Fitting an antibody to a helical surface of the integrase IntA

The helical site considered here, on the prophage integrase IntA from Gammaproteobacteria, mixes acidic and basic side chains with small nonpolar patches. Covering the patches also strips water from nearby charged groups, so a binder must offer polar partners as well as a matching shape.

The target sequence is: MGARATRLSDLKIKAAKPKDKDYTLTDGDGLQLRVRTNGSRLWNFNYIHPVTKKRINMGLGTFPELSLAHARKRTVEARELVAQGLGPKEQRDADRPAKKAATEHTFQNLATD

The starting antibody Fv is: VH: QVQLVQSGAEVKKPGSSVKVSCKASGGSLGVGPVSWVRQAPGQGLEWMGWIFTTLGTANYAQKFQGRVIITADESSNTAYMELNSLKSEDTAVYYCAKRSKPLSGGDSGNNTLILAIWGQGTMVTVSS VL: DIVLTQTPLSLPVSLGDQASISCRSSQSVVNSNGNNMLHWYLQKPGQSPKLLIYKASNRFSGVPDRFSGSGSGTDFTLKISRVEAEDLGVYFCSQTAQNGRLTFGAGTKLELK

Here is the predicted structure of the unmutated complex.
């Protein structure tokens, strides 16, 4: 079950510099950090949807506002949703707009279609 | 051992709202969902919904869709349940509950909604 | 949603009796891993519910071995081999098989004759 992926560290993330094109650093369990050309660093959770079987990429927040430790906690919870047969992105999108605006605005801006 | 400590009893008028808090003591809420369950006087248990406290994603029972909002605040180690447009039928004890440490015969997704730790309950009375 | 039907709704007993409580589900509560996602709770007067049995037959920590659970699919039984005064209260079955949802039976009140 567990991949042999090299885990990220705060040092690796802080050392990650923008390049000509966006690139991705992998932590494991579907958690990735996307480094944009403008220098922004975006947490994503990549997973196979449990019903549709399509690959989905879901924004979790931005570094450093969302720490590595906290991004990992969100990933564990998202993986638990997948294990229950639920799509984490769909569950987030189904929340009420007021709640989404107050708590998950950043996630909405980072989500991929 | 983690304990769930809920806010005190409330008396409300029909049409108003109530917000009940559930604070973890002796530990954190942790990873995984907090569920809300209510019990009207002399009645059975009724699941209302849950929230994954770190992800911030909630799921609601169909009966409460549109009237209940479940939230969590990690910094205060507290989950909340807000019920709007109260009716006399909403008079009940409201519980928060969650899983405990790993149970035998399974892990994570299998045991997530098995409710081992319960708050003390919050009586909400709706009367004119 | 899966409907759980408990019988009987009231079960008068004498201390020392064997007690048997039934829970029938409207649909199978077997999840994709083959587990029976049917659980039993006891609520004593004036107290919060307490978990007794999870996944049909597993006793939770601290639960005496006079409690046993059995059954599979749609038909489940909780047995108490010798009822003690501390066992009086309302017993609820619950299922967690349906896509992140949770339902309860109506309860069975175990009370003295």
């Amino acid at each position: 079950m567990g991949a042999r992926a090299t885990r990220l560290s705060d040092l690796k993330i802080k050392a990650a510099k923008p390049k000509d094109k966006d690139y991705t650093l992998t932590d494991g369990d579907g958690l990735q950090l996307r480094v944009r050309t403008n220098g922004s660093r975006l947490w994503n959770f990549n997973y196979i949807h449990p019903v549709t079987k399509k690959r989905i990429n879901m924004g979790l927040g931005t570094f450093p506002e969302l720490s590595l430790a906290h991004a990992r906690k969100r990933t564990v919870e998202a993986r638990e949703l997948v294990a229950q047969g639920l799509g984490p992105k769909e569950q987030r999108d189904a929340d009420r707009p007021a709640k989404k605006a107050a708590t998950e605005h950043t996630f909405q801006n980072l989500a991929t279609d | 051992q983690v304990q769930l400590v809920q806010s005190g009893a409330e008396v409300k008028k029909p049409g108003s709202s109530v917000k009940v808090s559930c604070k973890a003591s002796g530990g954190s809420l942790g990873v995984g969902p907090v569920s809300w369950v209510r019990q009207a006087p002399g009645q059975g248990l009724e699941w209302m919904g849950w929230i994954f406290t770190t992800l911030g994603t909630a799921n609601y029972a169909q009966k409460f869709q549109g009237r209940v909002i479940i939230t969590a605040d990690e910094s205060s180690n507290t989950a909340y349940m807000e019920l709007n447009s109260l009716k006399s039928e909403d008079t009940a004890v409201y519980y928060c509950a969650k899983r405990s440490k790993p149970l035998s015969g399974g892990d994570s997704g299998n045991n997530t909604l098995i409710l081992a730790i319960w708050g003390q309950g919050t009586m909400v009375t709706v009367s004119s | 949603d899966i409907v759980l039907t408990q019988t009987p709704l009231s079960l008068p007993v004498s201390l020392g009796d064997q007690a048997s409580i039934s829970c029938r589900s409207s649909q199978s509560v077997v999840n994709s891993n083959g587990n029976n996602m049917l659980h039993w709770y006891l609520q004593k007067p004036g107290q919060s519910p307490k978990l007794l049995i999870y996944k049909a037959s597993n006793r939770f920590s601290g639960v005496p071995d006079r409690f046993s659970g059995s059954g599979s699919g749609t038909d489940f039984t909780l047995k108490i081999s010798r009822v003690e005064a501390e066992d009086l209260g309302v017993y609820f079955c619950s299922q967690t098989a349906q896509n992140g949802r949770l339902t309860f039976g109506a309860g069975t009140k175990l009370e003295l004759k």

The prefixes H: and L: mark the antibody's heavy and light chains, and residues without a prefix belong to the target. Numbering runs sequentially along each chain. All structures here, and all verdicts on whether a replacement helps, harms or preserves binding, come from computation rather than measurement.

H:Gly56 in CDR-H2 grazes Asp95 and Lys99, while L:Asn99 in CDR-L3 lightly touches Gln84, Gly85 and Leu86. What happens when H:G56N and L:N99G are made together?

Result: Predicted affinity is higher than for the starting design, and both replacements are kept. Each new residue makes only light contact, but the neighbouring L:Gly100 gains a backbone hydrogen bond to Gln84. A more flexible light-chain loop may allow this bond, although neither replacement can be credited separately.

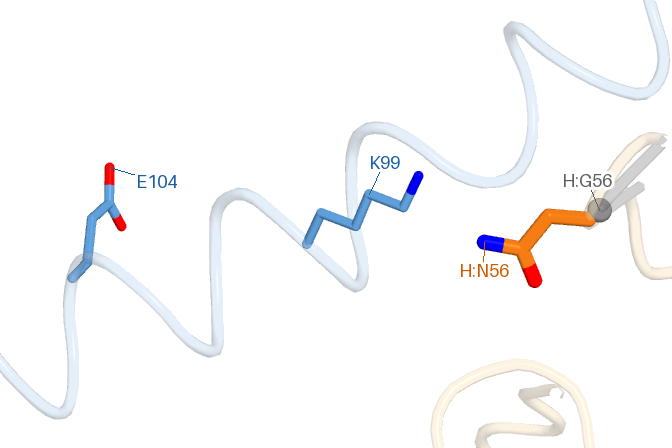
H:G56N is shown with Lys99 and Glu104, with the old side chain gray, the new one orange and target residues blue. Here and below, any dashes link polar atoms that lie close in one sampled model; only those that persist from model to model count as bonds in the text.

H:Gly109 in CDR-H3 and L:Gly100 both hydrogen-bond to Gln84 through the backbone. How does a mutant with H:G109D and L:G100E fare?

Result: The modelled interaction gets much weaker, and the pair is dropped. Both bonds disappear: H:Asp109 has no lasting contact, and L:Glu100 only brushes Gln84 and Leu86. Added bulk or charge may displace the loops from Gln84, but the share of each replacement is unknown.

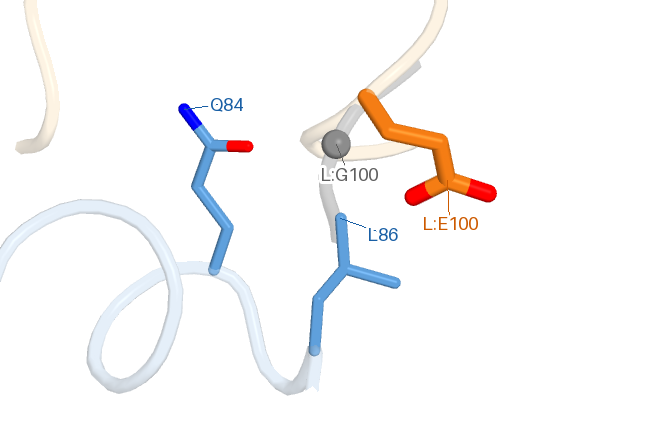
L:G100E is shown with target Gln84 and Leu86.

H:Asn110 in CDR-H3 has no consistent contact with the target. What does H:N110D do?

Result: It is expected to enhance affinity and is carried forward. The aspartate also lacks a steady partner, yet elsewhere H:Thr53 gains a hydrogen bond to Glu77, H:Asn56 gains one to Lys99, and H:Ile69 settles against Ala102. Local contacts do not explain the gain, though a negative charge may suit a target that is basic overall.

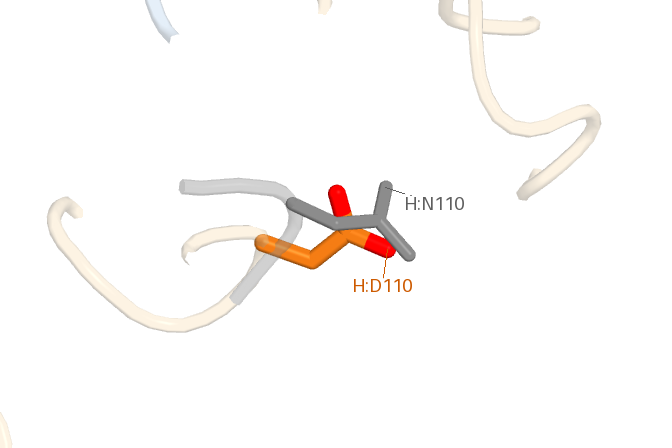
H:N110D is shown with no target residue near enough to draw.

H:Thr57 in CDR-H2 rests against Gln91 and Arg92. What follows from H:T57I?

Result: The mutant scores above the best design so far and takes its place. Isoleucine lies against the same residues, while the H:Thr53 hydrogen bond to Glu77 is lost. It keeps threonine's branched shape and adds nonpolar surface, which probably fits the carbon-rich stems of these long polar side chains.

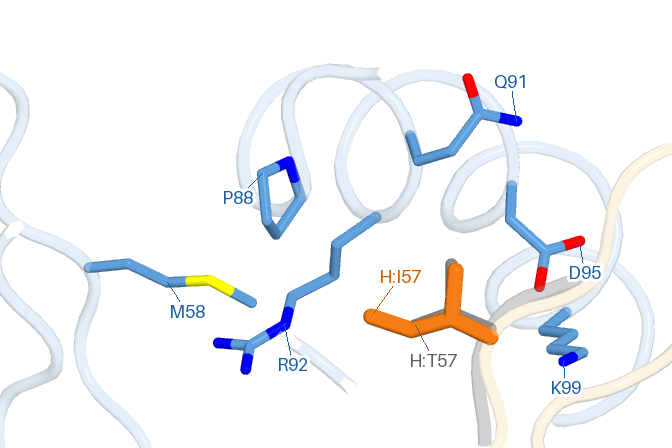
H:T57I is shown among target Met58, Pro88, Gln91, Arg92, Asp95 and Lys99.

H:Val31 in CDR-H1 sits against Lys73, Val76 and Glu77. How does H:V31T, which trades a methyl for a hydroxyl, compare?

Result: Predicted affinity is about the same, and valine stays. Threonine touches the same residues, suggesting that shape matters more here than strict hydrophobicity. Elsewhere, contact between H:Ile69 and Ala98 and a hydrogen bond from H:Thr112 to Glu80 are lost without evident cost.

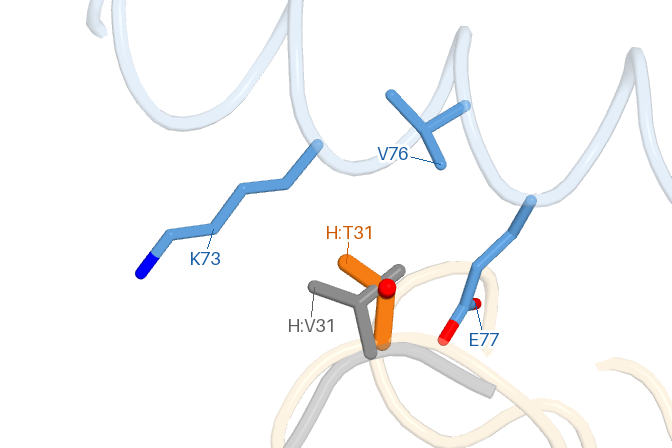
H:V31T is shown with target Lys73, Val76 and Glu77.

H:Gly109 has its backbone hydrogen bond to Gln84. What is the effect of H:G109E alone?

Result: It is predicted to be tolerated, with no clear gain, and is not kept. The glutamate only skims Glu80, Ala83 and Gln84, while H:Ile57 picks up contact with Leu81. The backbone bond seems to be dispensable, or its loss is offset.

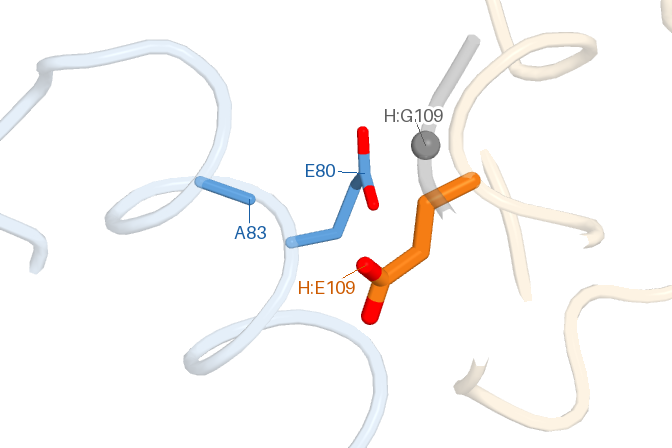
H:G109E is shown with target Glu80 and Ala83.

What if the same glycine, bonded to Gln84, takes on a positive charge through H:G109R?

Result: The mutant scores about level with the best design so far, so glycine remains. Arginine keeps the backbone bond and lies against Glu80 and Ala83, but it approaches the positively charged Arg79, and H:Thr112 loses its bond to Glu80. These effects may cancel. Tolerance of either charge here casts suspicion on L:G100E in the earlier pair, although aspartate at H:109 is untested alone.

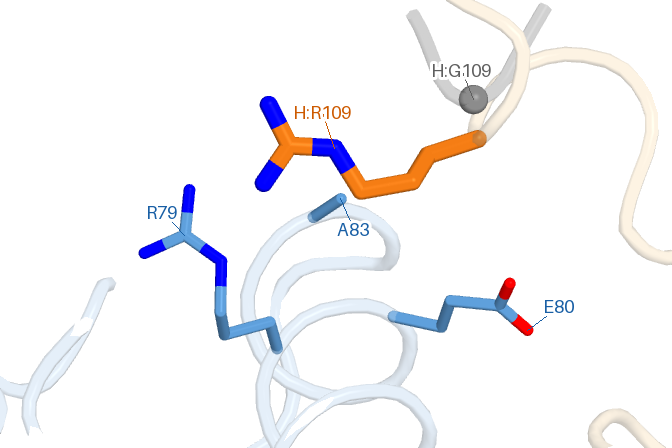
H:G109R is shown with target Arg79, Glu80 and Ala83.

H:Gly105 in CDR-H3 makes no sustained contact with the target. How does the design respond to H:G105F?

Result: The replacement is predicted to be severely damaging and is discarded. The mutant cannot be placed reliably on the target, so its contacts are unknown. The loop may need glycine's backbone freedom, or there may be no room for a ring.

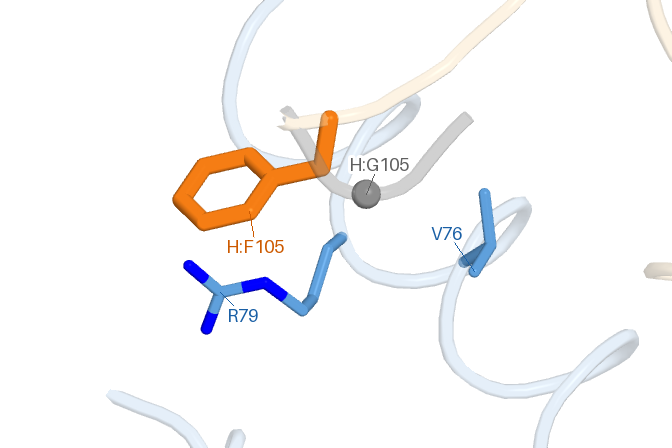
H:G105F is laid onto the earlier design's pose, with target Val76 and Arg79.

Its neighbour H:Ser104 also has no regular partner on the target. What comes of H:S104R?

Result: The modelled interaction is about as strong as before, and serine is retained. Arginine just reaches Val76, and H:Leu113 gains contact with Glu80. Meanwhile H:Trp50 loses contact with Leu81 and Leu86, and H:Gly109 loses its bond to Gln84. The interface appears to trade contacts without net benefit.

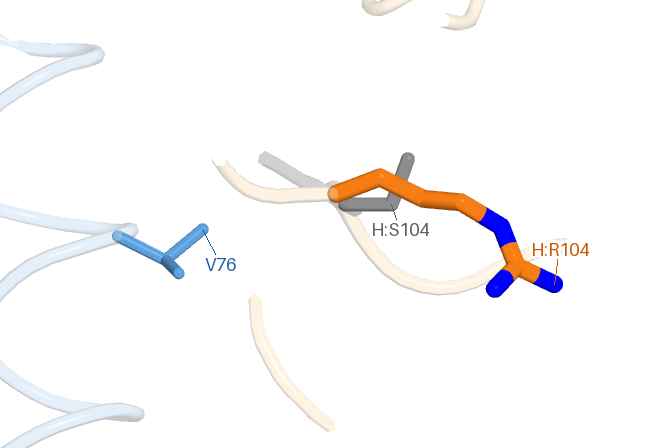
H:S104R is shown with target Val76.

H:Phe52 in CDR-H2 lies across Glu77, Glu80 and Leu81. What happens with H:F52I, which exchanges one hydrophobic side chain for another?

Result: Predicted affinity is far lower, and phenylalanine stays. No trustworthy arrangement of the complex emerges. A plausible reading is that the flat ring covers Leu81 and the glutamate stems in a way that a branched aliphatic group cannot.

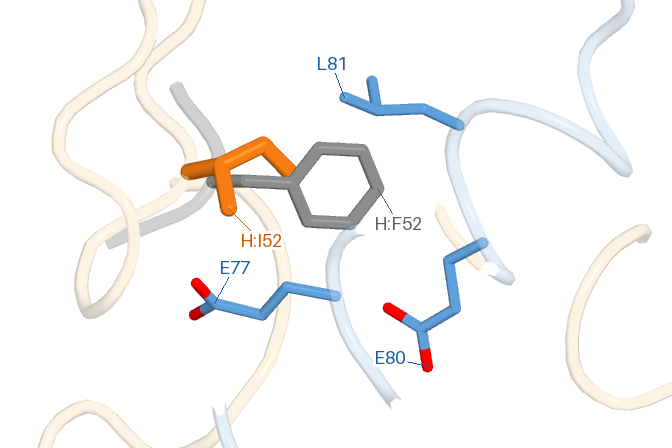
H:F52I is shown with target Glu77, Glu80 and Leu81.

H:Thr112 in CDR-H3 forms a hydrogen bond with Glu80. Where does H:T112A leave the design?

Result: The replacement is predicted to be advantageous and joins the best design so far. Alanine nestles against Glu80 without the bond, and H:Ile69 loses contact with Ala98. Since hydrogen bonds must compete with water, this one may have been worth little, and a smaller side chain may fit more easily.

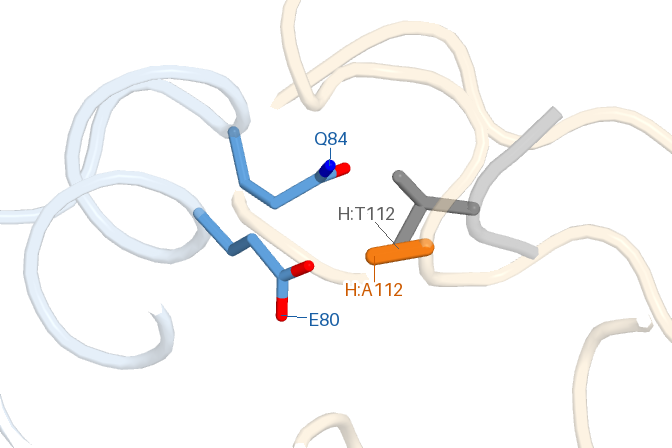
H:T112A is shown with target Glu80 and Gln84.

H:Asp110 now makes glancing contact with Ala83 and Gln84. What does reversing its charge with H:D110R do?

Result: It is expected to reduce affinity, so aspartate is kept. Arginine makes fuller contact with Ala83, but H:Ala112 no longer rests on Glu80. With aspartate favored over both asparagine and arginine, this position seems to prefer negative charge, perhaps through longer-range attraction or an effect on loop shape.

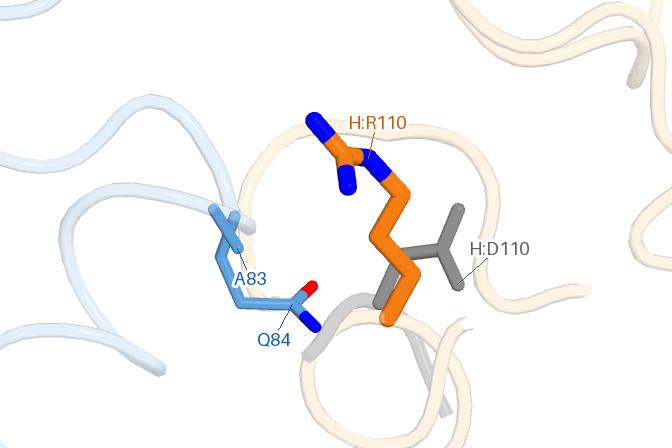
H:D110R is shown with target Ala83 and Gln84.

L:Gln98 in CDR-L3 has no persistent target contact. How does L:Q98R fare?

Result: Predicted affinity is essentially unchanged, and the replacement is not adopted. Arginine brushes Gln84 but forms no salt bridge, which is probably too little to matter.

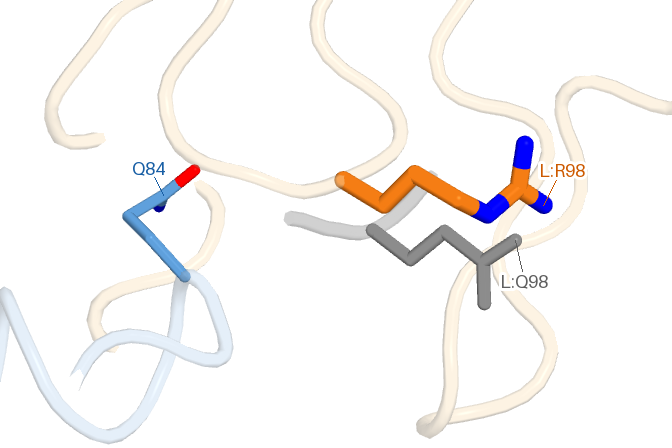
L:Q98R is shown with target Gln84.

H:Asp107 in CDR-H3 likewise does not engage the target steadily. What follows when H:D107N removes its charge?

Result: The change is predicted to be neutral, and aspartate stays. Asparagine finds no partner either. Any preference for negative charge thus seems not to extend across the whole loop.

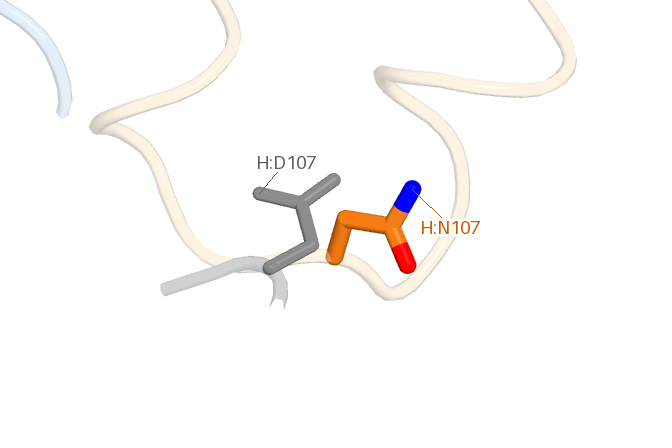
H:D107N is shown with no target residue within drawing range.

Neither H:Gly106 in CDR-H3 nor L:Gln98 holds a stable contact with the target. What is the outcome of combining H:G106P with L:Q98R?

Result: This mutant scores on a par with the best design so far, and neither replacement is carried forward. Proline gains no firm contact, and arginine again only grazes Gln84. The loop apparently accommodates a more rigid backbone at H:106.

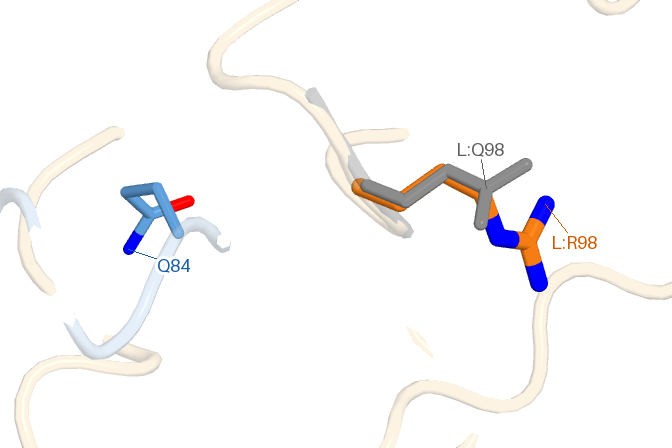
The L:Q98R replacement of this pair is shown with target Gln84.

The ring of H:Phe52 covers Glu77, Glu80 and Leu81. How does H:F52G, which removes the side chain, turn out?

Result: The modelled interaction gets weaker, and the mutant is set aside. Glycine keeps only a faint contact with Glu77. H:Ile57 gains contact with Leu81, but H:Thr54 loses its packing against Glu77 and H:Asn59 its hydrogen bond to Gln91. Both replacements at this position point to the value of the ring. Glycine's smaller penalty suggests that a gap is easier to absorb than an ill-fitting branch.

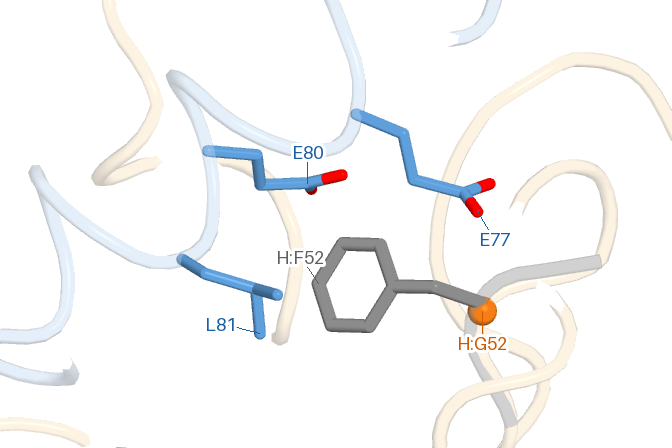
H:F52G is shown with target Glu77, Glu80 and Leu81.

H:Pro33 in CDR-H1 lightly touches Glu80. What happens when H:P33R puts a positive charge there?

Result: Predicted affinity is lower, and proline remains. Arginine forms a salt bridge with Glu80 and a hydrogen bond to Gln84, and H:Ile69 regains Ala98. However, H:Arg99 loses its own salt bridge to Glu80, H:Trp50 parts from Leu86, and H:Leu113 from Gln84. The new arginine probably displaces an existing partner, and losing proline may also loosen the loop.

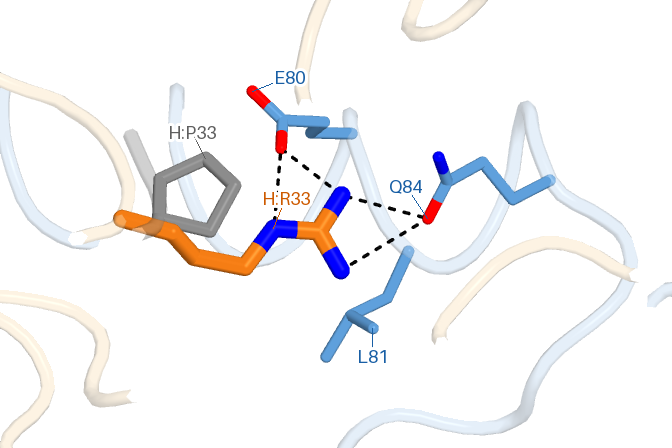
H:P33R is shown with target Glu80, Leu81 and Gln84.

The best design overall carries H:G56N, H:T57I, H:N110D, H:T112A and L:N99G. Its predicted affinity is far higher than that of the starting design, and its interface is modelled with confidence.

Its sequence is: VH: QVQLVQSGAEVKKPGSSVKVSCKASGGSLGVGPVSWVRQAPGQGLEWMGWIFTTLNIANYAQKFQGRVIITADESSNTAYMELNSLKSEDTAVYYCAKRSKPLSGGDSGDNALILAIWGQGTMVTVSS VL: DIVLTQTPLSLPVSLGDQASISCRSSQSVVNSNGNNMLHWYLQKPGQSPKLLIYKASNRFSGVPDRFSGSGSGTDFTLKISRVEAEDLGVYFCSQTAQGGRLTFGAGTKLELK

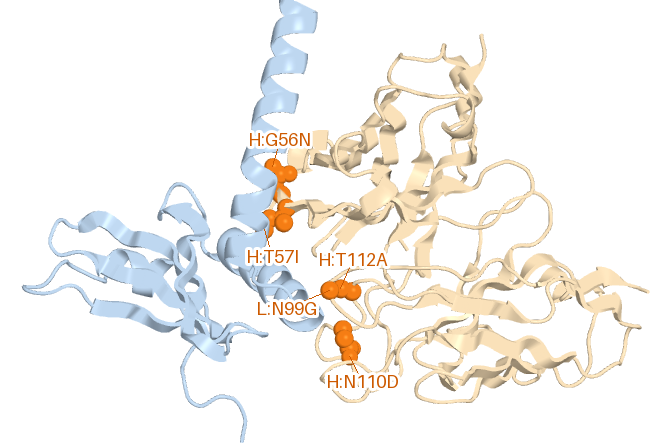
The whole final complex is shown with the target pale blue, the binder pale orange and side chains that differ from the start as orange spheres.

The predictions favor a binder that lays CDR-H2 along the target's helices. H:Phe52 supplies a ring over Glu77, Glu80 and Leu81, H:Trp50 covers Leu81 and Leu86, and the nonpolar H:Ile57 meets Gln91 and Arg92. Glu77 is held by the H:Thr54 side chain and by backbone hydrogen bonds involving H:Gly32, H:Thr53, H:Thr54 and H:Leu55. Further bonds link H:Asn56 to Lys99, H:Ala58 to Asp95, H:Asn59 to Gln91 and the framework residue H:Glu74 to His70. Many of these positions are never varied, so their importance is inferred from the modelled structure.

Around Glu80 and Gln84, the predictions favor a salt bridge from H:Arg99, a small alanine at H:112, packing from H:Leu113 and an aspartate at H:110. H:Asn56 and L:Gly99 are supported only as a pair. Valine and threonine both suit H:31, and the replacements tried at H:104, H:106, H:107 and L:98 make little difference, as do glutamate and arginine at H:109.

The predictions argue against giving up the ring at H:52, putting bulk at H:105, placing arginine at H:33 or H:110, and making H:109 and L:100 acidic together. On this surface, they favor preserving shape and existing partners over adding a charged contact that displaces them.